Q: The target is a DUF982 domain-containing protein from an unclassified Tianweitania, possibly just one domain of it: MITTDAFYIPVPLPTGPDTKRDIRTLSEMHEFLSGWPCVRVSPSYEAARRTCSAARAGRLSVEQARRALLTFAQSADFLGYKHPAMPRTGQQ

The starting design is a 66-residue minibinder: PSKDEIMADLVSTIFDLVDESDGEPDKIRSNKEAHKTLRELRKLVDPDDKEYKAVYDIASDIVLGN

Where do they meet?

A: On a mostly helical target surface. The binder's helix 1 runs from target V41 and P43, past A47, to R50, T51, R59 and L60. Its helix 4 lies against target P43, S44, Q64, R67, A68, T71 and S75. All structures and changes in binding here are computed, with none measured.

Q: What does Y52F+I58T do to the binder?

A: It ranks about level with the start, which remains the working design. Both positions are in helix 4. F52 lacks the tyrosine's contact with target P43, and the smaller, more polar T58 trades target A68 and T71 for A47. Binder E51 gains a salt bridge to target R40 while D19 loses one to R50, so gains and losses may cancel.

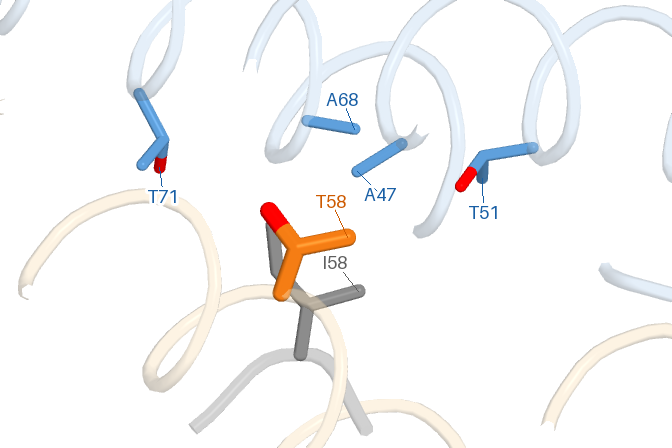
I58T beside target A47, T51, A68 and T71, with the old side chain gray, the new one orange and target residues blue. In every panel, a dashed line is a polar contact in that particular model; a bond that most other predictions lack is treated as absent in the text.

Q: And G23T+V55Y?

A: That is a far poorer predicted binder. Loop residue 23 goes from grazing target R59 to no lasting contact. In helix 4, V55 sits against target P43 and S44, whereas tyrosine keeps only P43. Binder D4, E5 and M7 also lose contacts at target V41 and P43, suggesting that the bulky ring crowds this end of the interface.

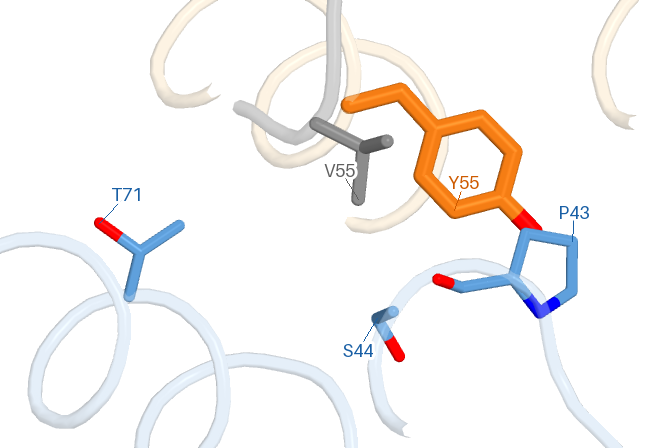
V55Y with target P43, S44 and T71.

Q: How does F15D+D61L fare?

A: It ranks worse, and the binder settles differently. F15, in helix 1, covers target R50, T51 and L60; aspartate forms a salt bridge with R50 but gives up the other two. In helix 4, L61 rests against target R67 and A68 but cannot keep D61's salt bridge to R67. Either loss could matter.

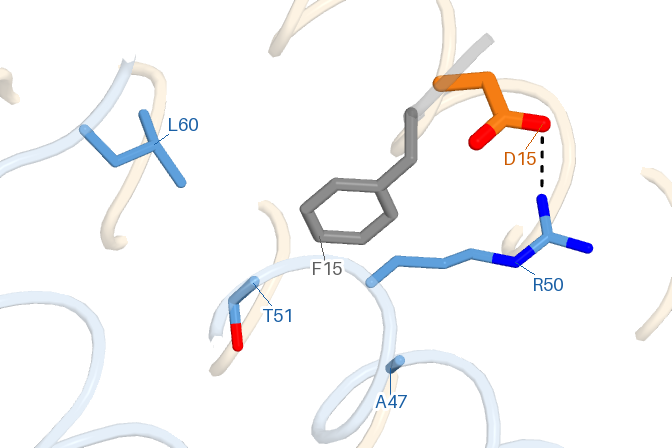
F15D with target A47, R50, T51 and L60.

Q: What about G23K+E51D?

A: The ranking is essentially unchanged. K23 reaches from the loop to target G58 and R59. The shorter D51, in helix 4, keeps the glutamate's hydrogen bonds to target S42 and S44 but lets go of S75. The added loop contact brings no net gain, and the start is still the working design.

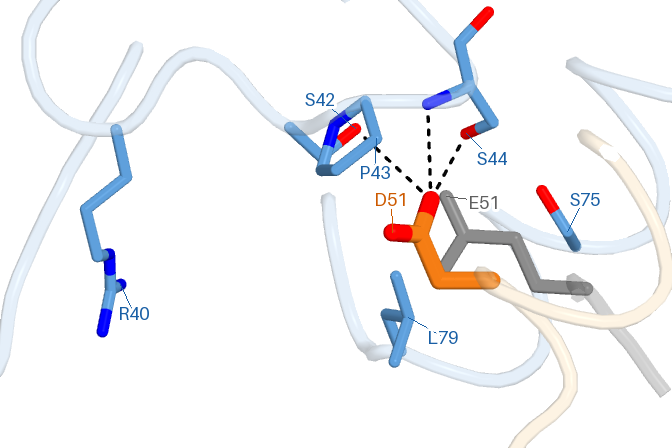
E51D with target R40, S42, P43, S44, S75 and L79.

Q: Does D16E+I62L change anything?

A: It makes a poorer predicted binder. D16, in helix 1, forms a salt bridge with target R50, which the longer glutamate only brushes. In helix 4, L62 meets target L60 as isoleucine does. Binder D22 and D61 also lose their bonds to target R59 and Q64. Preserving charge and hydrophobicity apparently need not preserve the fit.

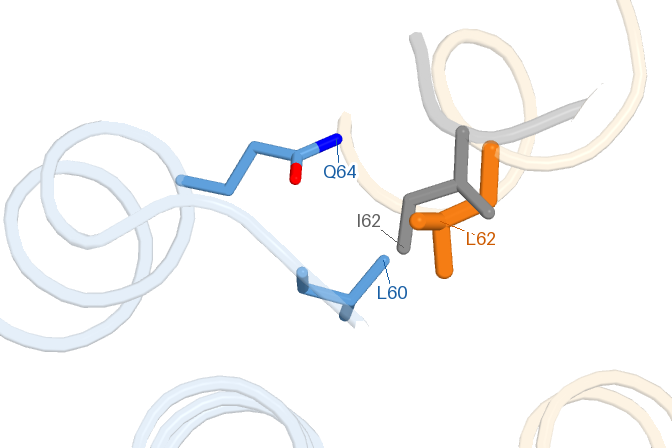
I62L with target L60 and Q64.

Q: Where does D16Y+V55Y land?

A: It ranks much worse. Y16 loses the salt bridge to target R50 and finds no regular partner. Y55 touches target P43 and A47 instead of P43 and S44, and binder D4 and E5 again lose their contacts. Both candidates with Y55 fall steeply, which implicates its bulk, though neither isolates it.

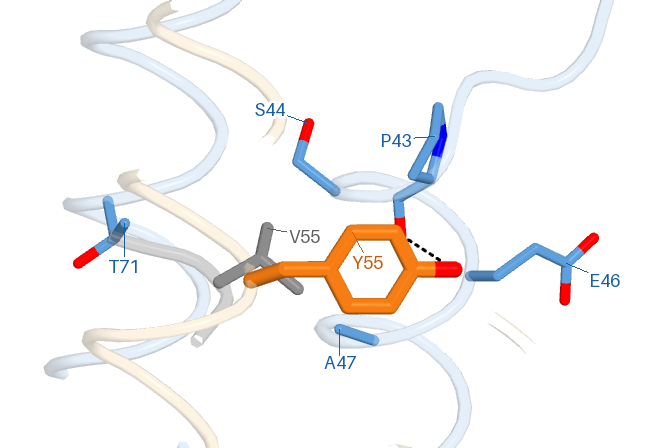
V55Y with target P43, S44, E46, A47 and T71.

Q: What happens with A8S+F15K?

A: This candidate ranks far worse, and no reliable placement on the target emerges, so its contacts cannot be read. In helix 1, A8 only skims target V41, P43 and E46, while F15 is well engaged. Lysine would put a positive charge beside target R50 and weaken the nonpolar cover of L60, a plausible cause, though serine may contribute.

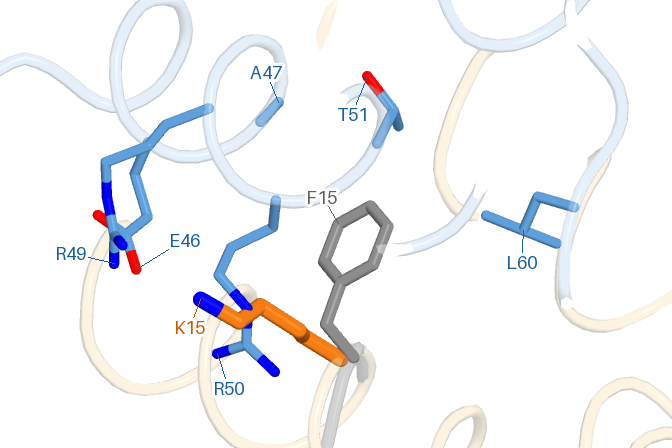
F15K, laid onto the earlier design's pose, with target E46, A47, R49, R50, T51 and L60.

Q: And D19E+E51Q?

A: It is a better predicted binder and becomes the working design. In helix 1, D19's salt bridges to target R50 and R59 fade to glancing contacts with glutamate. The neutral Q51 stays against target S75 but drops the hydrogen bonds to S42 and S44, and binder Y52 leaves target P43. These losses do not explain the gain, and neither substitution can take the credit alone.

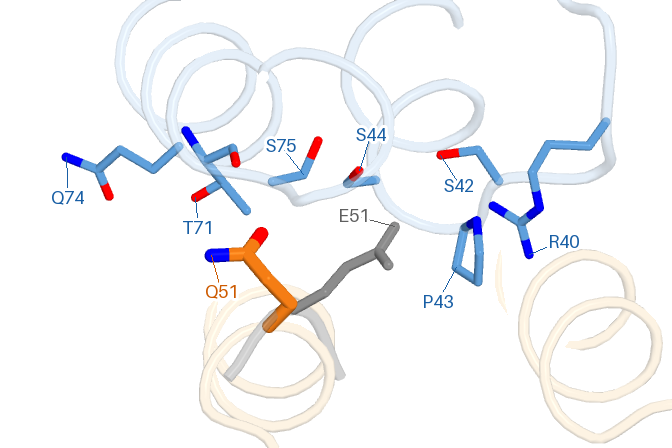
E51Q with target R40, S42, P43, S44, T71, Q74 and S75.

Q: From there, what does F15M+A54G do?

A: It ranks about the same and is not kept. Methionine, flexible and nonpolar, covers target R50, T51 and L60 as phenylalanine does, so the ring seems dispensable. In helix 4, glycine loses most of alanine's contact with target T71. Glycine also tends to destabilize helices, so opposing effects could be hidden here.

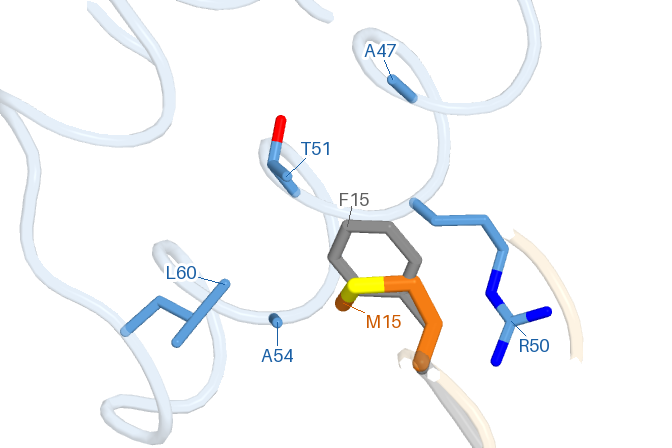
F15M with target A47, R50, T51, A54 and L60.

Q: What about F15M+I58V?

A: This pair ranks better and joins D19E+E51Q in the working design. M15 again meets target R50, T51 and L60. V58, a carbon smaller than isoleucine, keeps target A68 and releases T71. Since F15M gives no net gain alongside A54G, its companion matters, but whether valine helps or glycine hurts is unresolved.

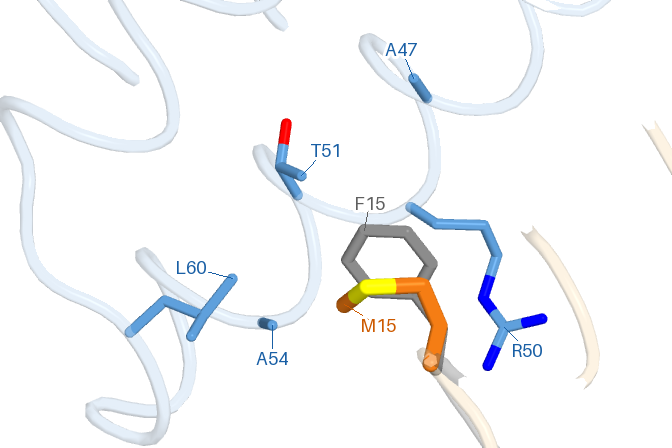
F15M with target A47, R50, T51, A54 and L60.

Q: How does A8P+D22N compare?

A: It is a much poorer predicted binder. P8 presses against target P43, but proline lacks the backbone hydrogen a helix needs and may distort helix 1; binder D4, E5 and V11 all lose contacts. In the loop, neutral N22 replaces the salt bridge to target R59 with a faint touch.

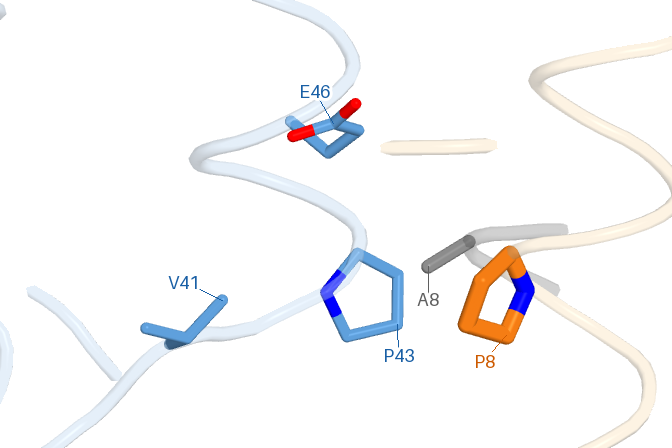
A8P with target V41, P43 and E46.

Q: And D4E+Q51D?

A: The ranking hardly moves, so the working design stands. Near the start of helix 1, E4 adds target V41 to its contact with P43. Like Q51 in the working design, D51 lies against target S75 and hydrogen bonds to the backbone of A76. Both positions seem to tolerate similar polar side chains.

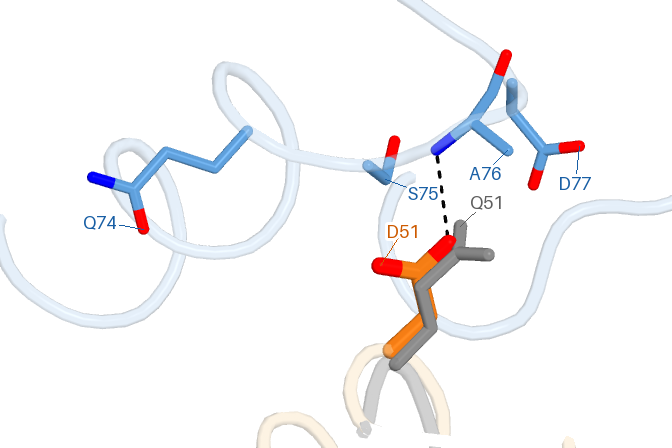
Q51D with target Q74, S75, A76 and D77.

Q: What comes of V18S+D61L?

A: It ranks far worse. V18, in helix 1, nestles against target L60, which the small, polar serine scarcely reaches. Binder M15 also loses L60, and D22 its salt bridge to target R59. L61 still meets target Q64 but can hydrogen bond only through backbone. Uncovering L60 is a likely cost, though D61L appears in both this and an earlier poorer candidate.

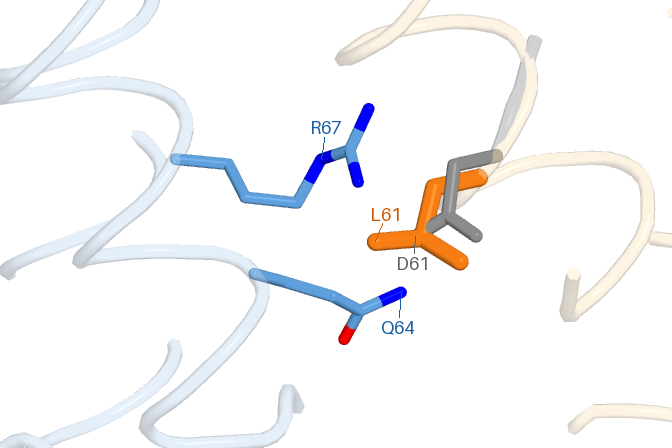
D61L with target Q64 and R67.

Q: What does A54L+V55S do?

A: The result is a poorer predicted binder. L54 touches target T71 as alanine does, and binder V58 now reaches it too. S55, however, has only weak contact where valine sits firmly against target P43 and S44. Taken with the tyrosine candidates, this suggests that position 55 wants a compact nonpolar side chain.

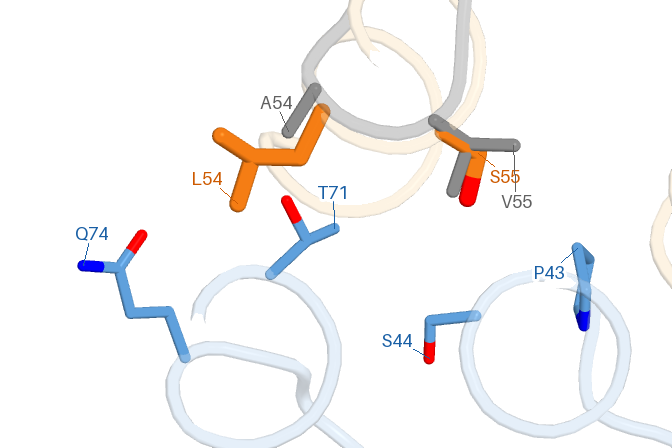
V55S and A54L with target P43, S44, T71 and Q74.

Q: And E5L+M15D?

A: It ranks much worse, with the binder sitting in an altered position. L5 loses the glutamate's contact with target V41. D15 again gains a salt bridge to target R50 while abandoning T51 and L60, and binder S12 loses its hydrogen bond to R50. The charge pair seems a poor substitute for nonpolar coverage.

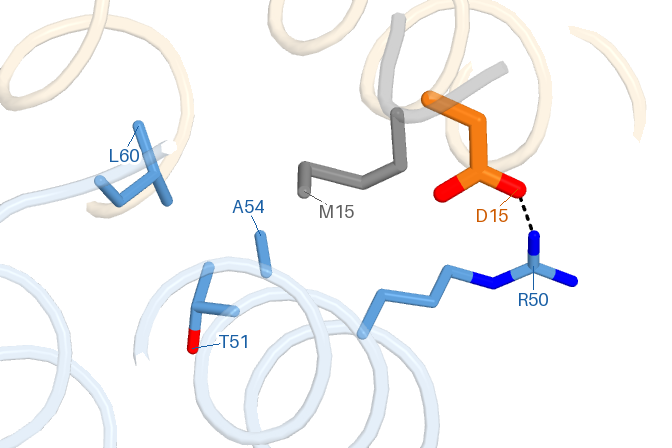
M15D with target R50, T51, A54 and L60.

Q: How about M15F+E19D?

A: Restoring these starting residues gives a poorer predicted binder. F15 meets the same target residues as methionine, and D19 recovers its salt bridges to target R50 and R59, so the contacts leave the drop unexplained. The comparison favors M15 and E19 together, without separating them.

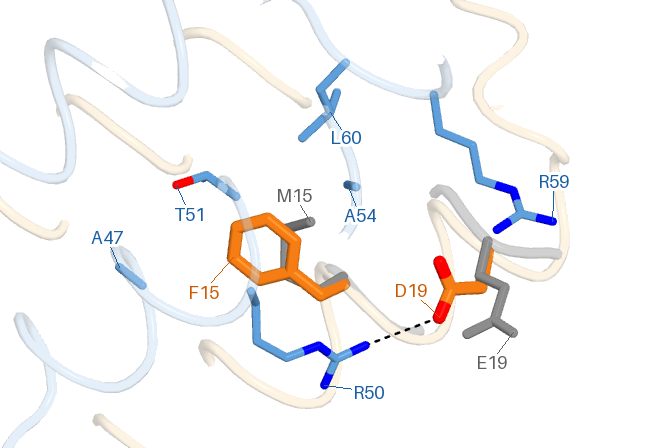
M15F and E19D with target A47, R50, T51, A54, R59 and L60.

Q: What does D22G+V58I do?

A: It ranks about level and is not carried forward. G22 exchanges the salt bridge to target R59 for a backbone hydrogen bond, and I58 touches target R67 as well as A68. Neither D22 nor V58 looks essential, although the substitutions could offset each other.

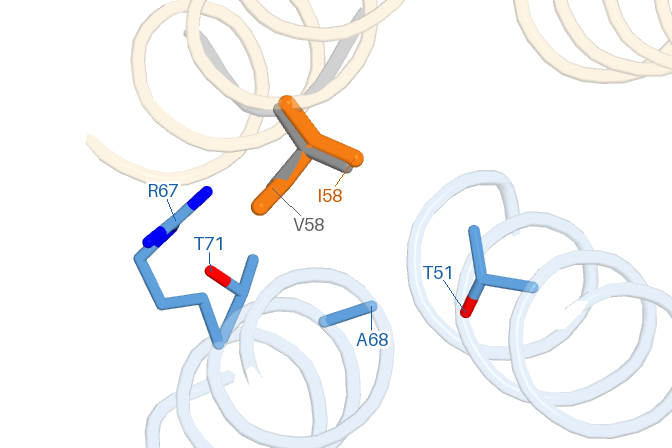
V58I with target T51, R67, A68 and T71.

Q: And M15E+A54N?

A: That is a far poorer predicted binder, with no dependable docking arrangement to inspect. The substitutions put a charge where methionine covers target R50, T51 and L60, and a polar amide where alanine meets T71. Asparagine may share the blame, but every candidate with a charge at 15 ranks worse, whichever its sign.

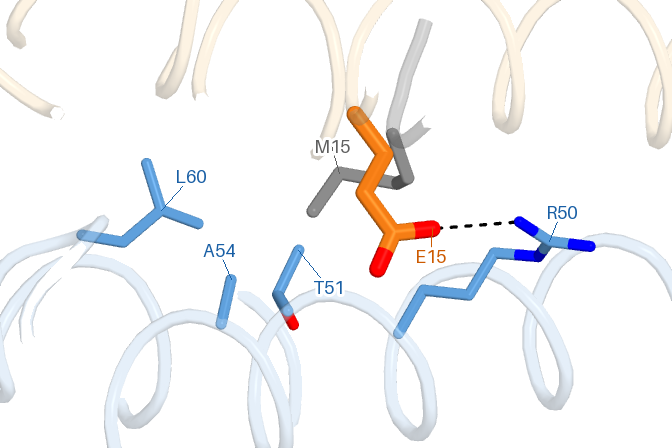
M15E with target R50, T51, A54 and L60.

Q: Which design ranks best overall?

A: The one carrying F15M+D19E+E51Q+I58V, a better predicted binder than the start, with a confidently modelled interface: PSKDEIMADLVSTIMDLVEESDGEPDKIRSNKEAHKTLRELRKLVDPDDKQYKAVYDVASDIVLGN

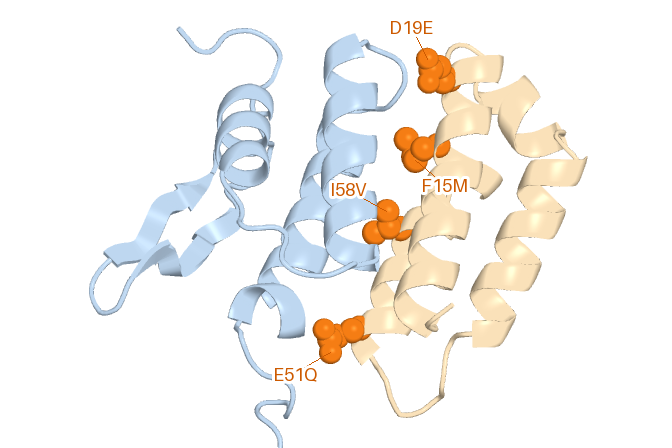
The whole final complex, with the target pale blue, the binder pale orange and side chains that differ from the start as orange spheres.

Q: So what does this target want from a binder?

A: The predictions favor nonpolar cover around target L60, supplied by binder M15, V18 and I62. Position 15, which also spans target R50 and T51, suits methionine or phenylalanine. In helix 4 they favor compact side chains: valine at 55 against target P43 and S44, and valine or isoleucine at 58 against A68. Binder M7 and V11 extend the nonpolar contact to target P43 and A47.

Polar residues border this core: binder S12 and D16 at target R50, D22 at R59, and D61 at Q64. The best design pairs E19 with Q51, though position 51 also accepts aspartate, and more salt bridges do not reliably mean a better ranking.

The predictions argue against a charge at 15, tyrosine or serine at 55, serine at 18, proline at 8, leucine at 61, and replacing D16. Since the substitutions all come in pairs, the warnings that recur with different companions carry most weight, above all a charge at 15 and a bulky ring at 55.